# Shaping a nanobody against a thioredoxin family protein

The target is a thioredoxin family protein from the Terrabacteria group. The site is a glutamate-rich stretch that runs from a helix, through a short loop, into a strand.

Target sequence: MGLFGFGKKKEEKAAAPCACGEDAPQMKAEPCGCGGARQVKVLGAGCKKCHELNENAQAAIAELGLEAELEYITDMDRVMGYGAMSLPALVVDGKVVSAGMVLTPAEVAAYLR

Starting nanobody: QVQLQESGGGLVQAGGSLRVSCAASGRTSSINIMAWFRQAPGKEREFLAAMNPGGRAVYGDSVRGRFTISRDYAKNSVDLQLDGLRPEDTAVYYCAAFTVRRSGGTMRLSAYWGQGTQVTVSS

Predicted complex (target, then binder):
Amino acid sequence: MGLFGFGKKKEEKAAAPCACGEDAPQMKAEPCGCGGARQVKVLGAGCKKCHELNENAQAAIAELGLEAELEYITDMDRVMGYGAMSLPALVVDGKVVSAGMVLTPAEVAAYLR
Amino acid sequence: QVQLQESGGGLVQAGGSLRVSCAASGRTSSINIMAWFRQAPGKEREFLAAMNPGGRAVYGDSVRGRFTISRDYAKNSVDLQLDGLRPEDTAVYYCAAFTVRRSGGTMRLSAYWGQGTQVTVSS
């Protein structure tokens, strides 16, 4: 643990990819990391609270009238890879924005604006 | 693809009630959430209500307590009962369907919109 914040890039892979920056040599067409749809993930162990957050995320996406990709992840190896310290957790565009809480649809919507 | 057709709009007196309906056709098995929005001239589109496949509803703050969403899963339709109507409820009411396409553990949510139905509330 000692070098946790010290080399947080070289271990896994470079820094988290900058997610398709507009200036990436992406053949132009699309901005890096965007593709036009929001990326939302719900991390959970399959419990009632985790399922509720997943449903609340779907409702938030609908409330905002958005297109989005939503993934409900329960594989604990994958869950741990995001670094969330408590469940359920919400990941928006690659960042854990909430952990250990069941956000209401309105609260999720605030993170998606 | 999904096509949506609203109906049931019209002219109603303040304090009255109206029921707007939306029927979906096409690839309806992919529909997850059905929802209602409205837009008055010069205003942004406003969320009114949505219902998921399990029957759970969410309402916008401005209409909570006055409007009721219901959904018929066999007919792929969604209705909005508009009670206690006021002149400021005058708008075009739009149905939306949010479809899901699954690939592995990921859902892609896409929105389809109807053409709208006019609701006019006179004082």
């Amino acid at each position: 643990m000692g070098l946790f914040g010290f080399g947080k890039k070289k271990e896994e892979k470079a820094a988290a990819p900058c997610a398709c920056g507009e200036d990436a040599p992406q053949m132009k067409a699309e901005p890096c990391g965007c593709g036009g749809a929001r990326q939302v993930k719900v991390l959970g162990a399959g419990c009632k609270k985790c399922h509720e957050l997943n449903e609340n995320a779907q409702a938030a996406i609908a409330e905002l009238g958005l297109e989005a990709e939503l993934e409900y992840i329960t594989d604990m190896d994958r869950v741990m890879g995001y670094g969330a310290m408590s469940l359920p957790a919400l990941v928006v565009d690659g960042k854990v924005v909430s952990a250990g809480m069941v956000l209401t649809p309105a609260e999720v919507a605030a993170y998606l604006r | 693809q999904v096509q949506l057709q609203e109906s049931g709009g019209g002219l109603v007196q303040a304090g009255g009630s109206l029921r707007v309906s939306c029927a979906a056709s096409g690839r309806t098995s992919s529909i997850n959430i059905m929802a209602w929005f409205r837009q008055a001239p010069g205003k942004e589109r406003e969320f009114l209500a949505a219902m998921n496949p399990g029957g759970r509803a969410v309402y916008g703050d401005s209409v909570r307590g006055r409007f009721t969403i219901s959904r018929d899963y066999a007919k792929n339709s969604v209705d909005l009962q508009l009670d206690g109507l006021r002149p400021e409820d005058t708008a075009v009411y739009y149905c939306a369907a949010f479809t899901v396409r699954r690939s592995g553990g990921t859902m892609r949510l896409s929105a389809y919109w109807g053409q709208g139905t006019q609701v006019t509330v006179s004082s």

Nothing here is measured: all structures and effects on binding are a model's predictions. Residues are numbered sequentially along each chain, not by an antibody scheme.

On the target, the helix supplies residues from E55 to L64, the loop G65 to E67, and the strand A68 to Y72. The starting binder meets the helix with CDR1, CDR2 and framework residues F37 and F47, while CDR3 reaches the loop and pairs with the strand, backbone to backbone. Each mutant is made from the incumbent, the best design so far, and compared with it.

## I33L/N52S

Q: What does I33L/N52S do opposite the target helix?

A: It makes a far poorer predicted binder. In the incumbent, I33 rests against target Q58 and A62, while N52 only grazes target E55. Leucine branches differently from isoleucine and may fit the helix less well, but the mutant has no reliable placement to show this.

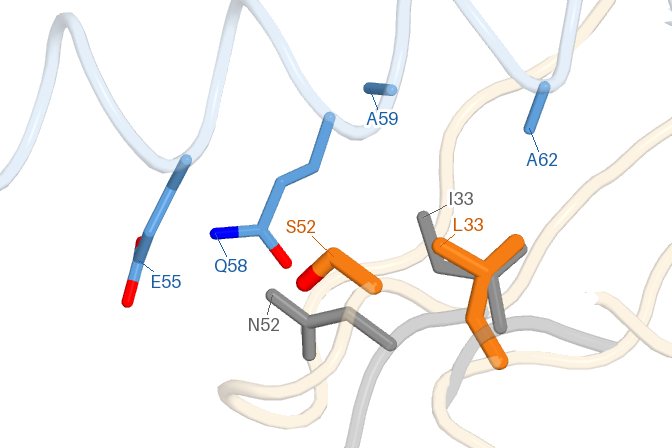
I33L/N52S overlaid on the earlier pose near target E55, Q58 and A62, with old side chains gray, new ones orange and target residues blue. Only one of the repeated predictions is pictured each time, with dashes for its possible hydrogen bonds; the description keeps to bonds found in a majority of the models.

## R56N/T106R

Q: How does R56N/T106R, which moves an arginine from CDR2 to CDR3, fare?

A: The mutant is a much poorer predicted binder. Binder R56 forms a salt bridge with target E55 and a hydrogen bond with target N56, while T106 touches target E69 and hydrogen-bonds to E71. Neutral asparagine cannot keep the salt bridge, and where the new arginine lands is uncertain.

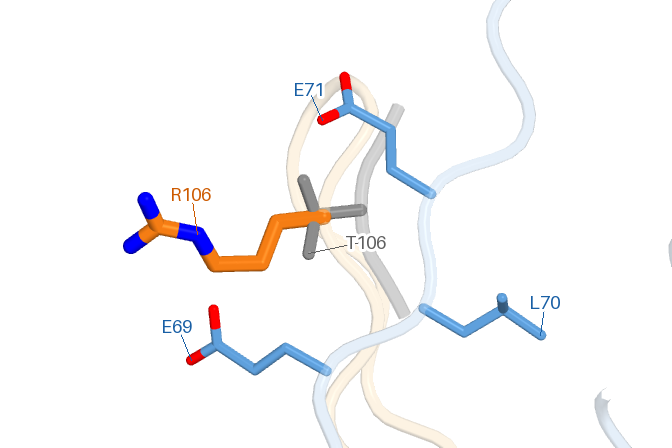
T106R overlaid on the earlier pose, beside target E69, L70 and E71.

## M107L/L109F

Q: What comes of exchanging two CDR3 hydrophobic residues in M107L/L109F?

A: A far poorer predicted binder results. M107 lies against target Q58 and L70, and L109 against target I61 and L70; their backbones pair with target L70 and A68, respectively. A branch or a rigid ring might disturb that pairing, though the mutant's position is unresolved.

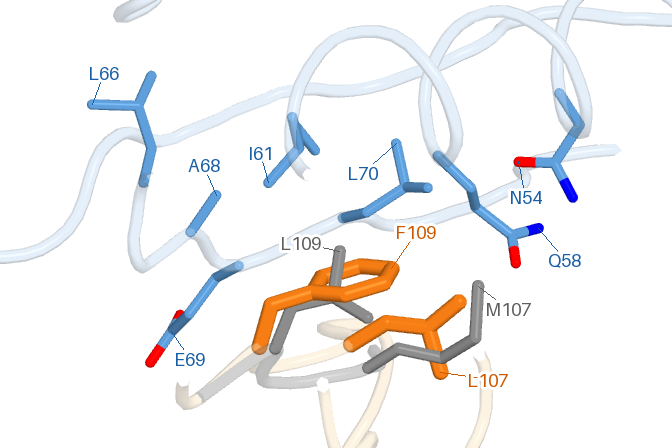
M107L/L109F overlaid on the earlier pose, with target Q58, I61, A68 and L70.

## R56D/F98P

Q: How does R56D/F98P compare with the incumbent?

A: It is a much poorer predicted binder, with no dependable pose. Aspartate puts a negative charge where R56 pairs with target E55. Proline removes the ring that covers target A62 and G65, and constrains the CDR3 backbone. Either could be responsible.

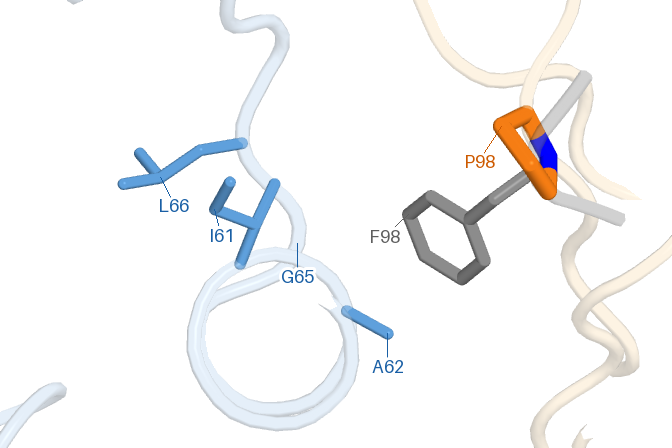
F98P overlaid on the earlier pose, near target I61, A62, G65 and L66.

## F98L/G105P/T106K/L109F

Q: What happens when CDR3 takes F98L/G105P/T106K/L109F?

A: This is a far poorer predicted binder. Three contacting side chains change, and flexible G105, which skims target L70 to Y72, becomes rigid proline. The mutant cannot be placed with confidence, and no single mutation can be blamed.

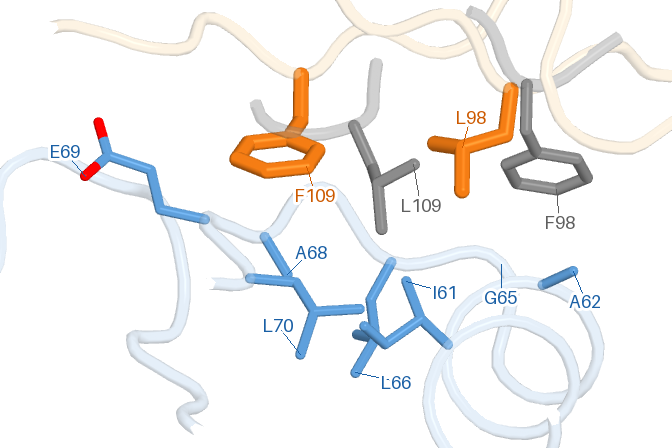
F98L and L109F overlaid on the earlier pose, with target I61, A62, G65 and L70.

## F98L/T106K

Q: What about F98L/T106K alone?

A: The pair is enough to make a much poorer predicted binder. Leucine offers less surface than F98 to target A62 and G65, and lysine replaces the hydroxyl of T106 near target E71. The new contacts are uncertain, but adding positive charge near the glutamates evidently does not suffice.

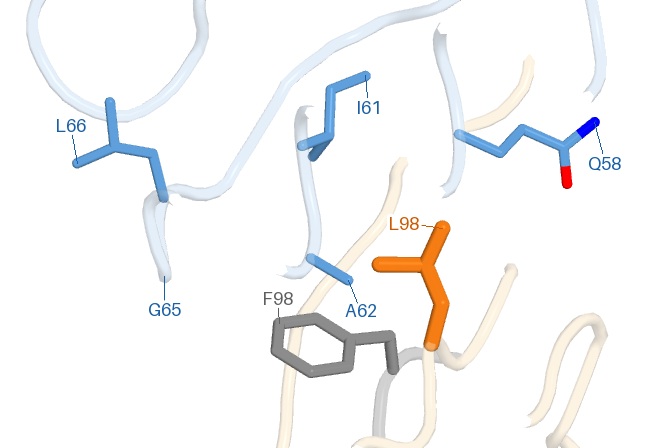
F98L beside target I61, A62 and G65.

## F98Y/L109E

Q: What is the effect of the more polar pair F98Y/L109E?

A: The mutant is a far poorer predicted binder and lacks a trustworthy pose. L109 sits against target I61 and L70, so glutamate would probably bury a charge among hydrocarbons, close to an acidic strand. The role of the tyrosine cannot be separated out.

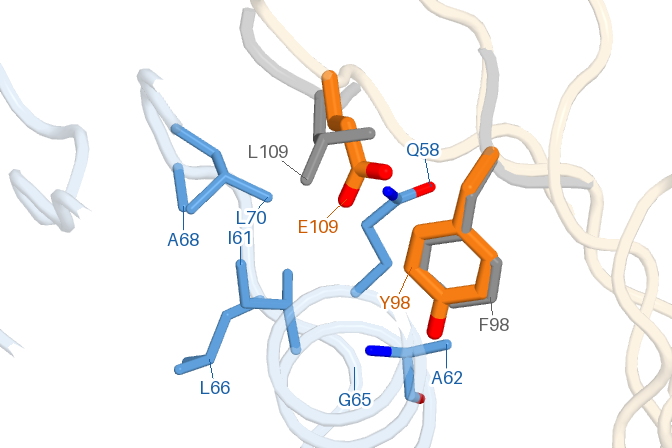
F98Y/L109E overlaid on the earlier pose, with target I61, A62, G65 and L70.

## R108Y/S110R

Q: Where does R108Y/S110R, which shifts an arginine along CDR3, leave the design?

A: It is a far better predicted binder and becomes the incumbent. Y108 gives up the salt bridge from R108 to target E69 but still lies against that residue. Where S110 hardly reaches target E67, R110 rests on it and forms a salt bridge, and the backbone of binder A111 gains a hydrogen bond to it too. A firmer hold on the target loop plausibly outweighs the lost charge pair.

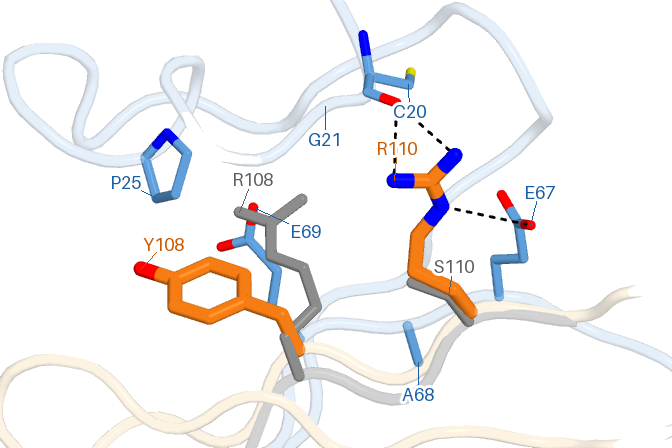
R108Y/S110R beside target E67, A68 and E69, with the old binder overlaid on the new pose.

## N32Y/T106I

Q: How does the new incumbent respond to N32Y/T106I?

A: It becomes a much poorer predicted binder. N32 hydrogen-bonds to target Q58, and T106 now just leans on target E69. Both replacements are larger and more hydrophobic, but without a reliable pose the contacts do not explain the drop.

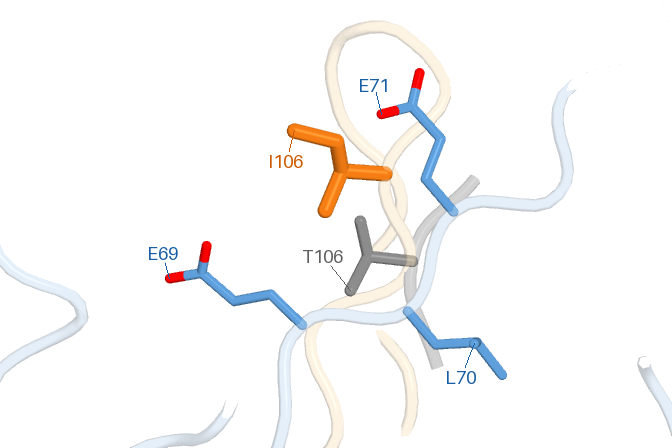
T106I next to target E69, L70 and E71.

## N32Y/V58P

Q: And if the same tyrosine comes with a CDR2 proline, as N32Y/V58P?

A: Again the result is a far poorer predicted binder. Y32 lies against target Q58 and hydrogen-bonds to its backbone, while binder P58, like the valine, only brushes target E63. The binder shifts: R45 gains a hydrogen bond to the target G65 backbone, but I33 leaves target Q58 and R110 loses its salt bridge. Those losses may outweigh the gains.

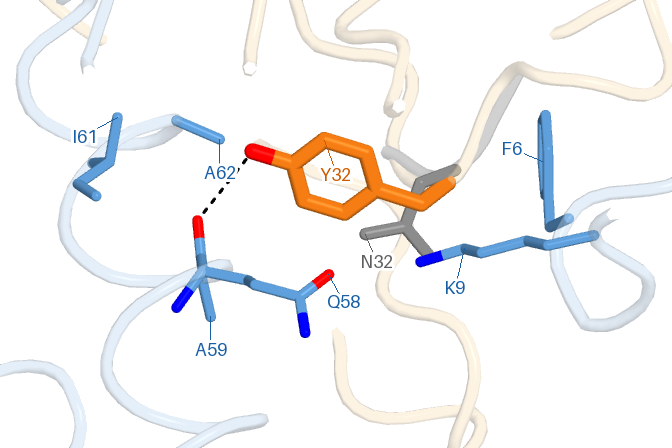
N32Y near target Q58, A59 and A62, with the old binder overlaid on the new pose.

## G55D/T106I

Q: What does G55D/T106I bring?

A: A better predicted binder, which takes over as incumbent. I106 covers both target E69 and E71, where threonine reaches only E69, although I33 loses contact with target Q58. Binder position 55 has no lasting contact before or after. Isoleucine may suit the glutamates' hydrocarbon stems, but neither mutation is tested alone. Its acceptance here casts suspicion on N32Y in N32Y/T106I.

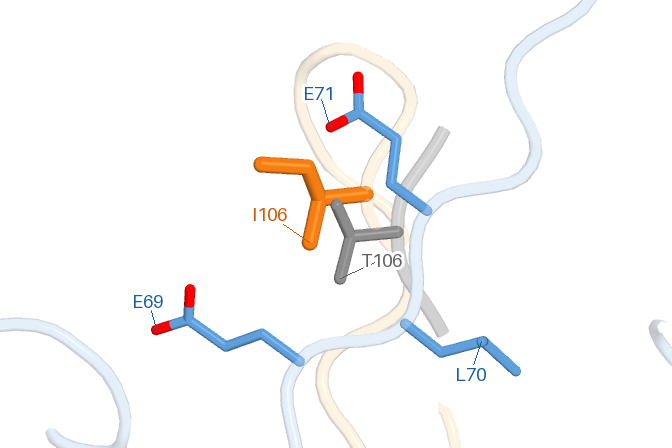
T106I with target E69, L70 and E71.

## F98Y/V100I/I106T/R110Y

Q: How does F98Y/V100I/I106T/R110Y turn out?

A: It is a much poorer predicted binder, and its placement is uncertain. Y110 cannot form the salt bridge with target E67, and I106T undoes a recent mutation. V100 only grazes target Q58. F98Y adds a hydroxyl near target A62 and G65, appearing in a second losing mutant without being isolated.

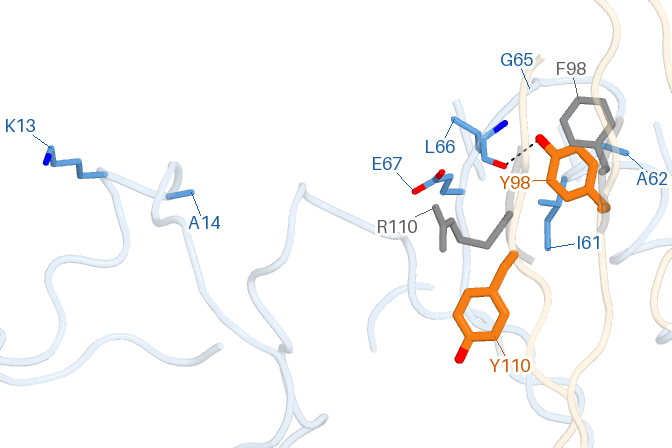
F98Y and R110Y with target A62, G65 and E67.

## N32Y/N52L

Q: What follows from replacing two helix-facing asparagines in N32Y/N52L?

A: The mutant is a far poorer predicted binder. Y32 touches target Q58 without the hydrogen bond that N32 makes, while L52 settles on target A59, which N52 scarcely reaches. Farther off, L109 loses its packing against target A68, and A111 against target E67. Added bulk at the helix may loosen CDR3 in this setting.

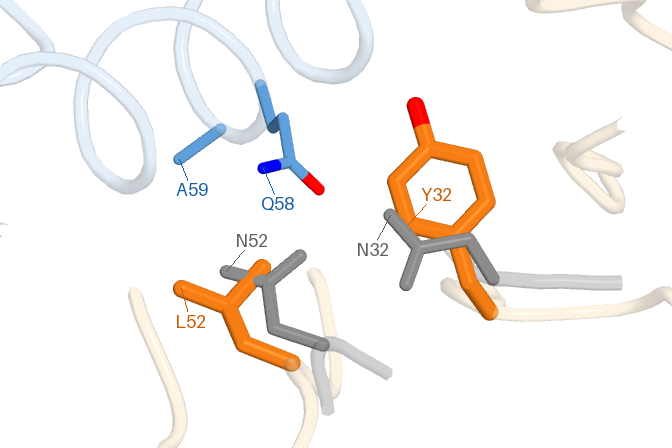
N32Y/N52L beside target Q58 and A59.

## N32Y/N52L/F98H/A111V

Q: What if two CDR3 mutations join that pair, giving N32Y/N52L/F98H/A111V?

A: This is a better predicted binder, and all four mutations enter the incumbent. Whereas F98 covers target A62 and G65, H98 lies on target I61 and G65 and hydrogen-bonds to the L66 backbone. V111 keeps alanine's contacts with target E67. In the shifted pose, Y32 both touches and hydrogen-bonds to target Q58, L52 meets target A59, and R56 regains its salt bridge with target E55. F37 moves from target G65 to L64, and M107 loses its packing against target Q58 and L70.

Comparison with the previous mutant credits the reversal to F98H and A111V together, perhaps because histidine can both pack and bond at the loop.

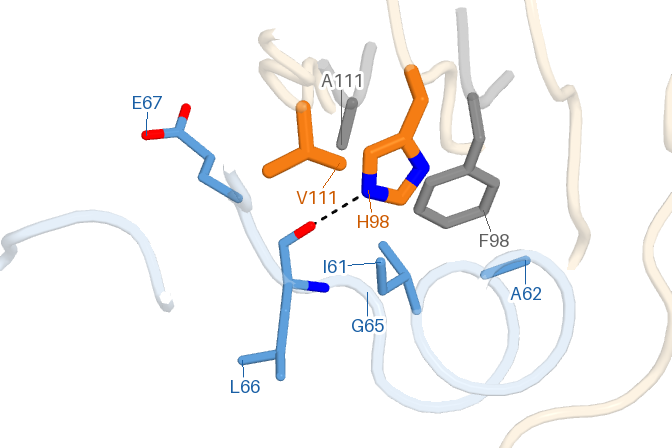
F98H and A111V with target I61, G65, L66 and E67.

## Y32L/L52H/L109I/R110V

Q: How does Y32L/L52H/L109I/R110V compare?

A: It is a much poorer predicted binder. H52 and I109 preserve their predecessors' contacts, but the shorter L32 and V110 nearly lose target Q58 and E67, respectively. As the binder shifts, it gains some packing elsewhere but loses the R56 salt bridge and the H98 hydrogen bond. Reach at positions 32 and 110 may help hold the pose.

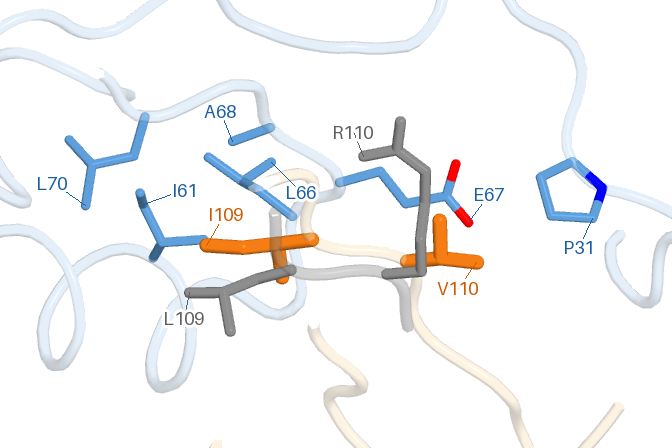
L109I and R110V near target I61, E67 and A68, with the old binder overlaid on the new pose.

## I106V/Y108S/L109I/R110N

Q: What does I106V/Y108S/L109I/R110N do along the target strand?

A: It yields a far poorer predicted binder. V106, I109 and N110 keep the existing contacts, but S108 only skims target A68 and E69, where tyrosine lies against E69. The pose moves, taking L52 off target A59 and H98 from target I61 and G65 to A62. Losing the Y108 ring is one plausible cause.

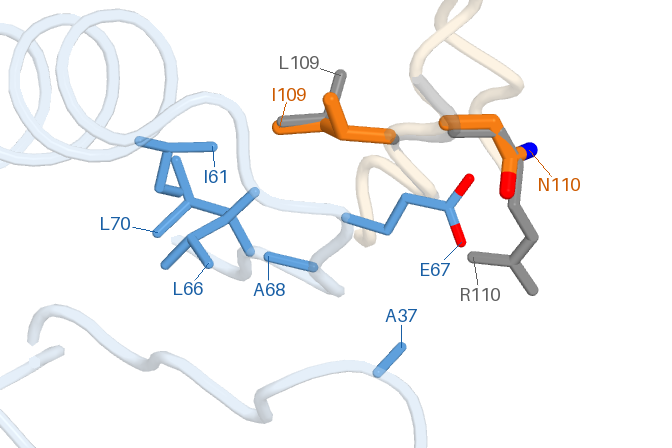
L109I and R110N with target I61, E67 and A68.

## M107F/R110N

Q: What is the outcome of M107F/R110N?

A: The mutant is a much poorer predicted binder. F107 keeps the backbone bond to target L70 and adds packing there, as does L109, but N110 hardly reaches target E67. The binder shifts, and both Y32 and H98 lose their hydrogen bonds. Extra contact with the strand apparently does not compensate.

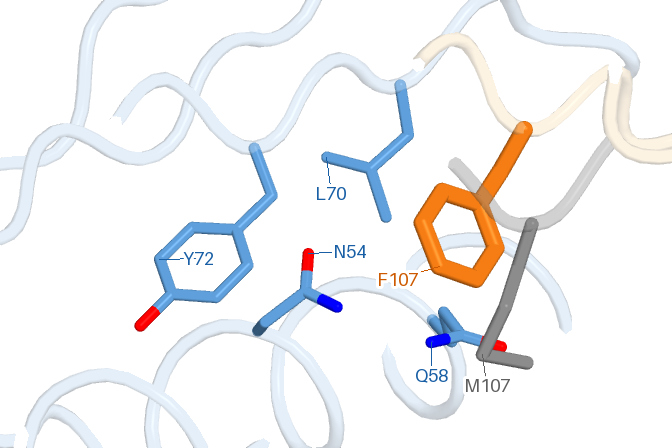
M107F near target Q58, L70 and Y72, with the old binder overlaid on the new pose.

## What this target wants

The best design carries N32Y/N52L/G55D/F98H/T106I/R108Y/S110R/A111V. It is a far better predicted binder than the start, with a confidently modelled interface.

Final nanobody: QVQLQESGGGLVQAGGSLRVSCAASGRTSSIYIMAWFRQAPGKEREFLAAMLPGDRAVYGDSVRGRFTISRDYAKNSVDLQLDGLRPEDTAVYYCAAHTVRRSGGIMYLRVYWGQGTQVTVSS

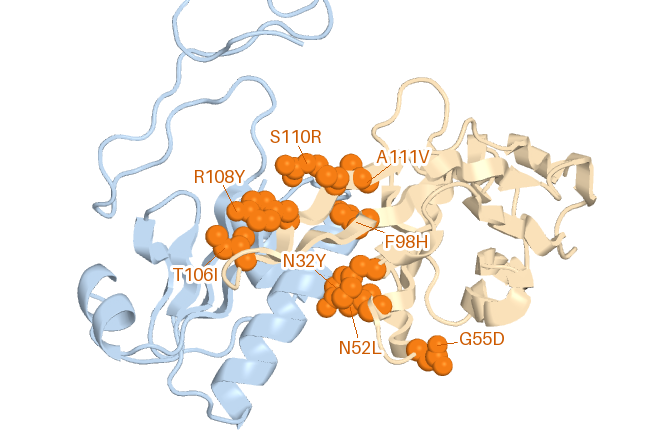
The final complex, with the target pale blue, the binder pale orange and side chains that differ from the start as orange spheres.

The predictions favor a CDR3 whose backbone bonds to target L70, A68 and E67 through binder positions 107, 109 and 111. Around these bonds they favor broad, uncharged side chains at 106 and 108 over the strand's glutamates, leucine at 109 against target I61, and a long arginine at 110 reaching target E67.

At the helix, they favor I33 on target A62, aromatic F37 and F47 on target E63, and a positive R56 opposite target E55. Y32 and L52 come out ahead only alongside V111 and H98, the histidine bonding to the target loop's backbone.

The predictions disfavor every mutant that replaces R56, M107, L109 or R110, or introduces proline. Because these mutations always come with others, they mark risks to avoid, and their individual costs remain unknown.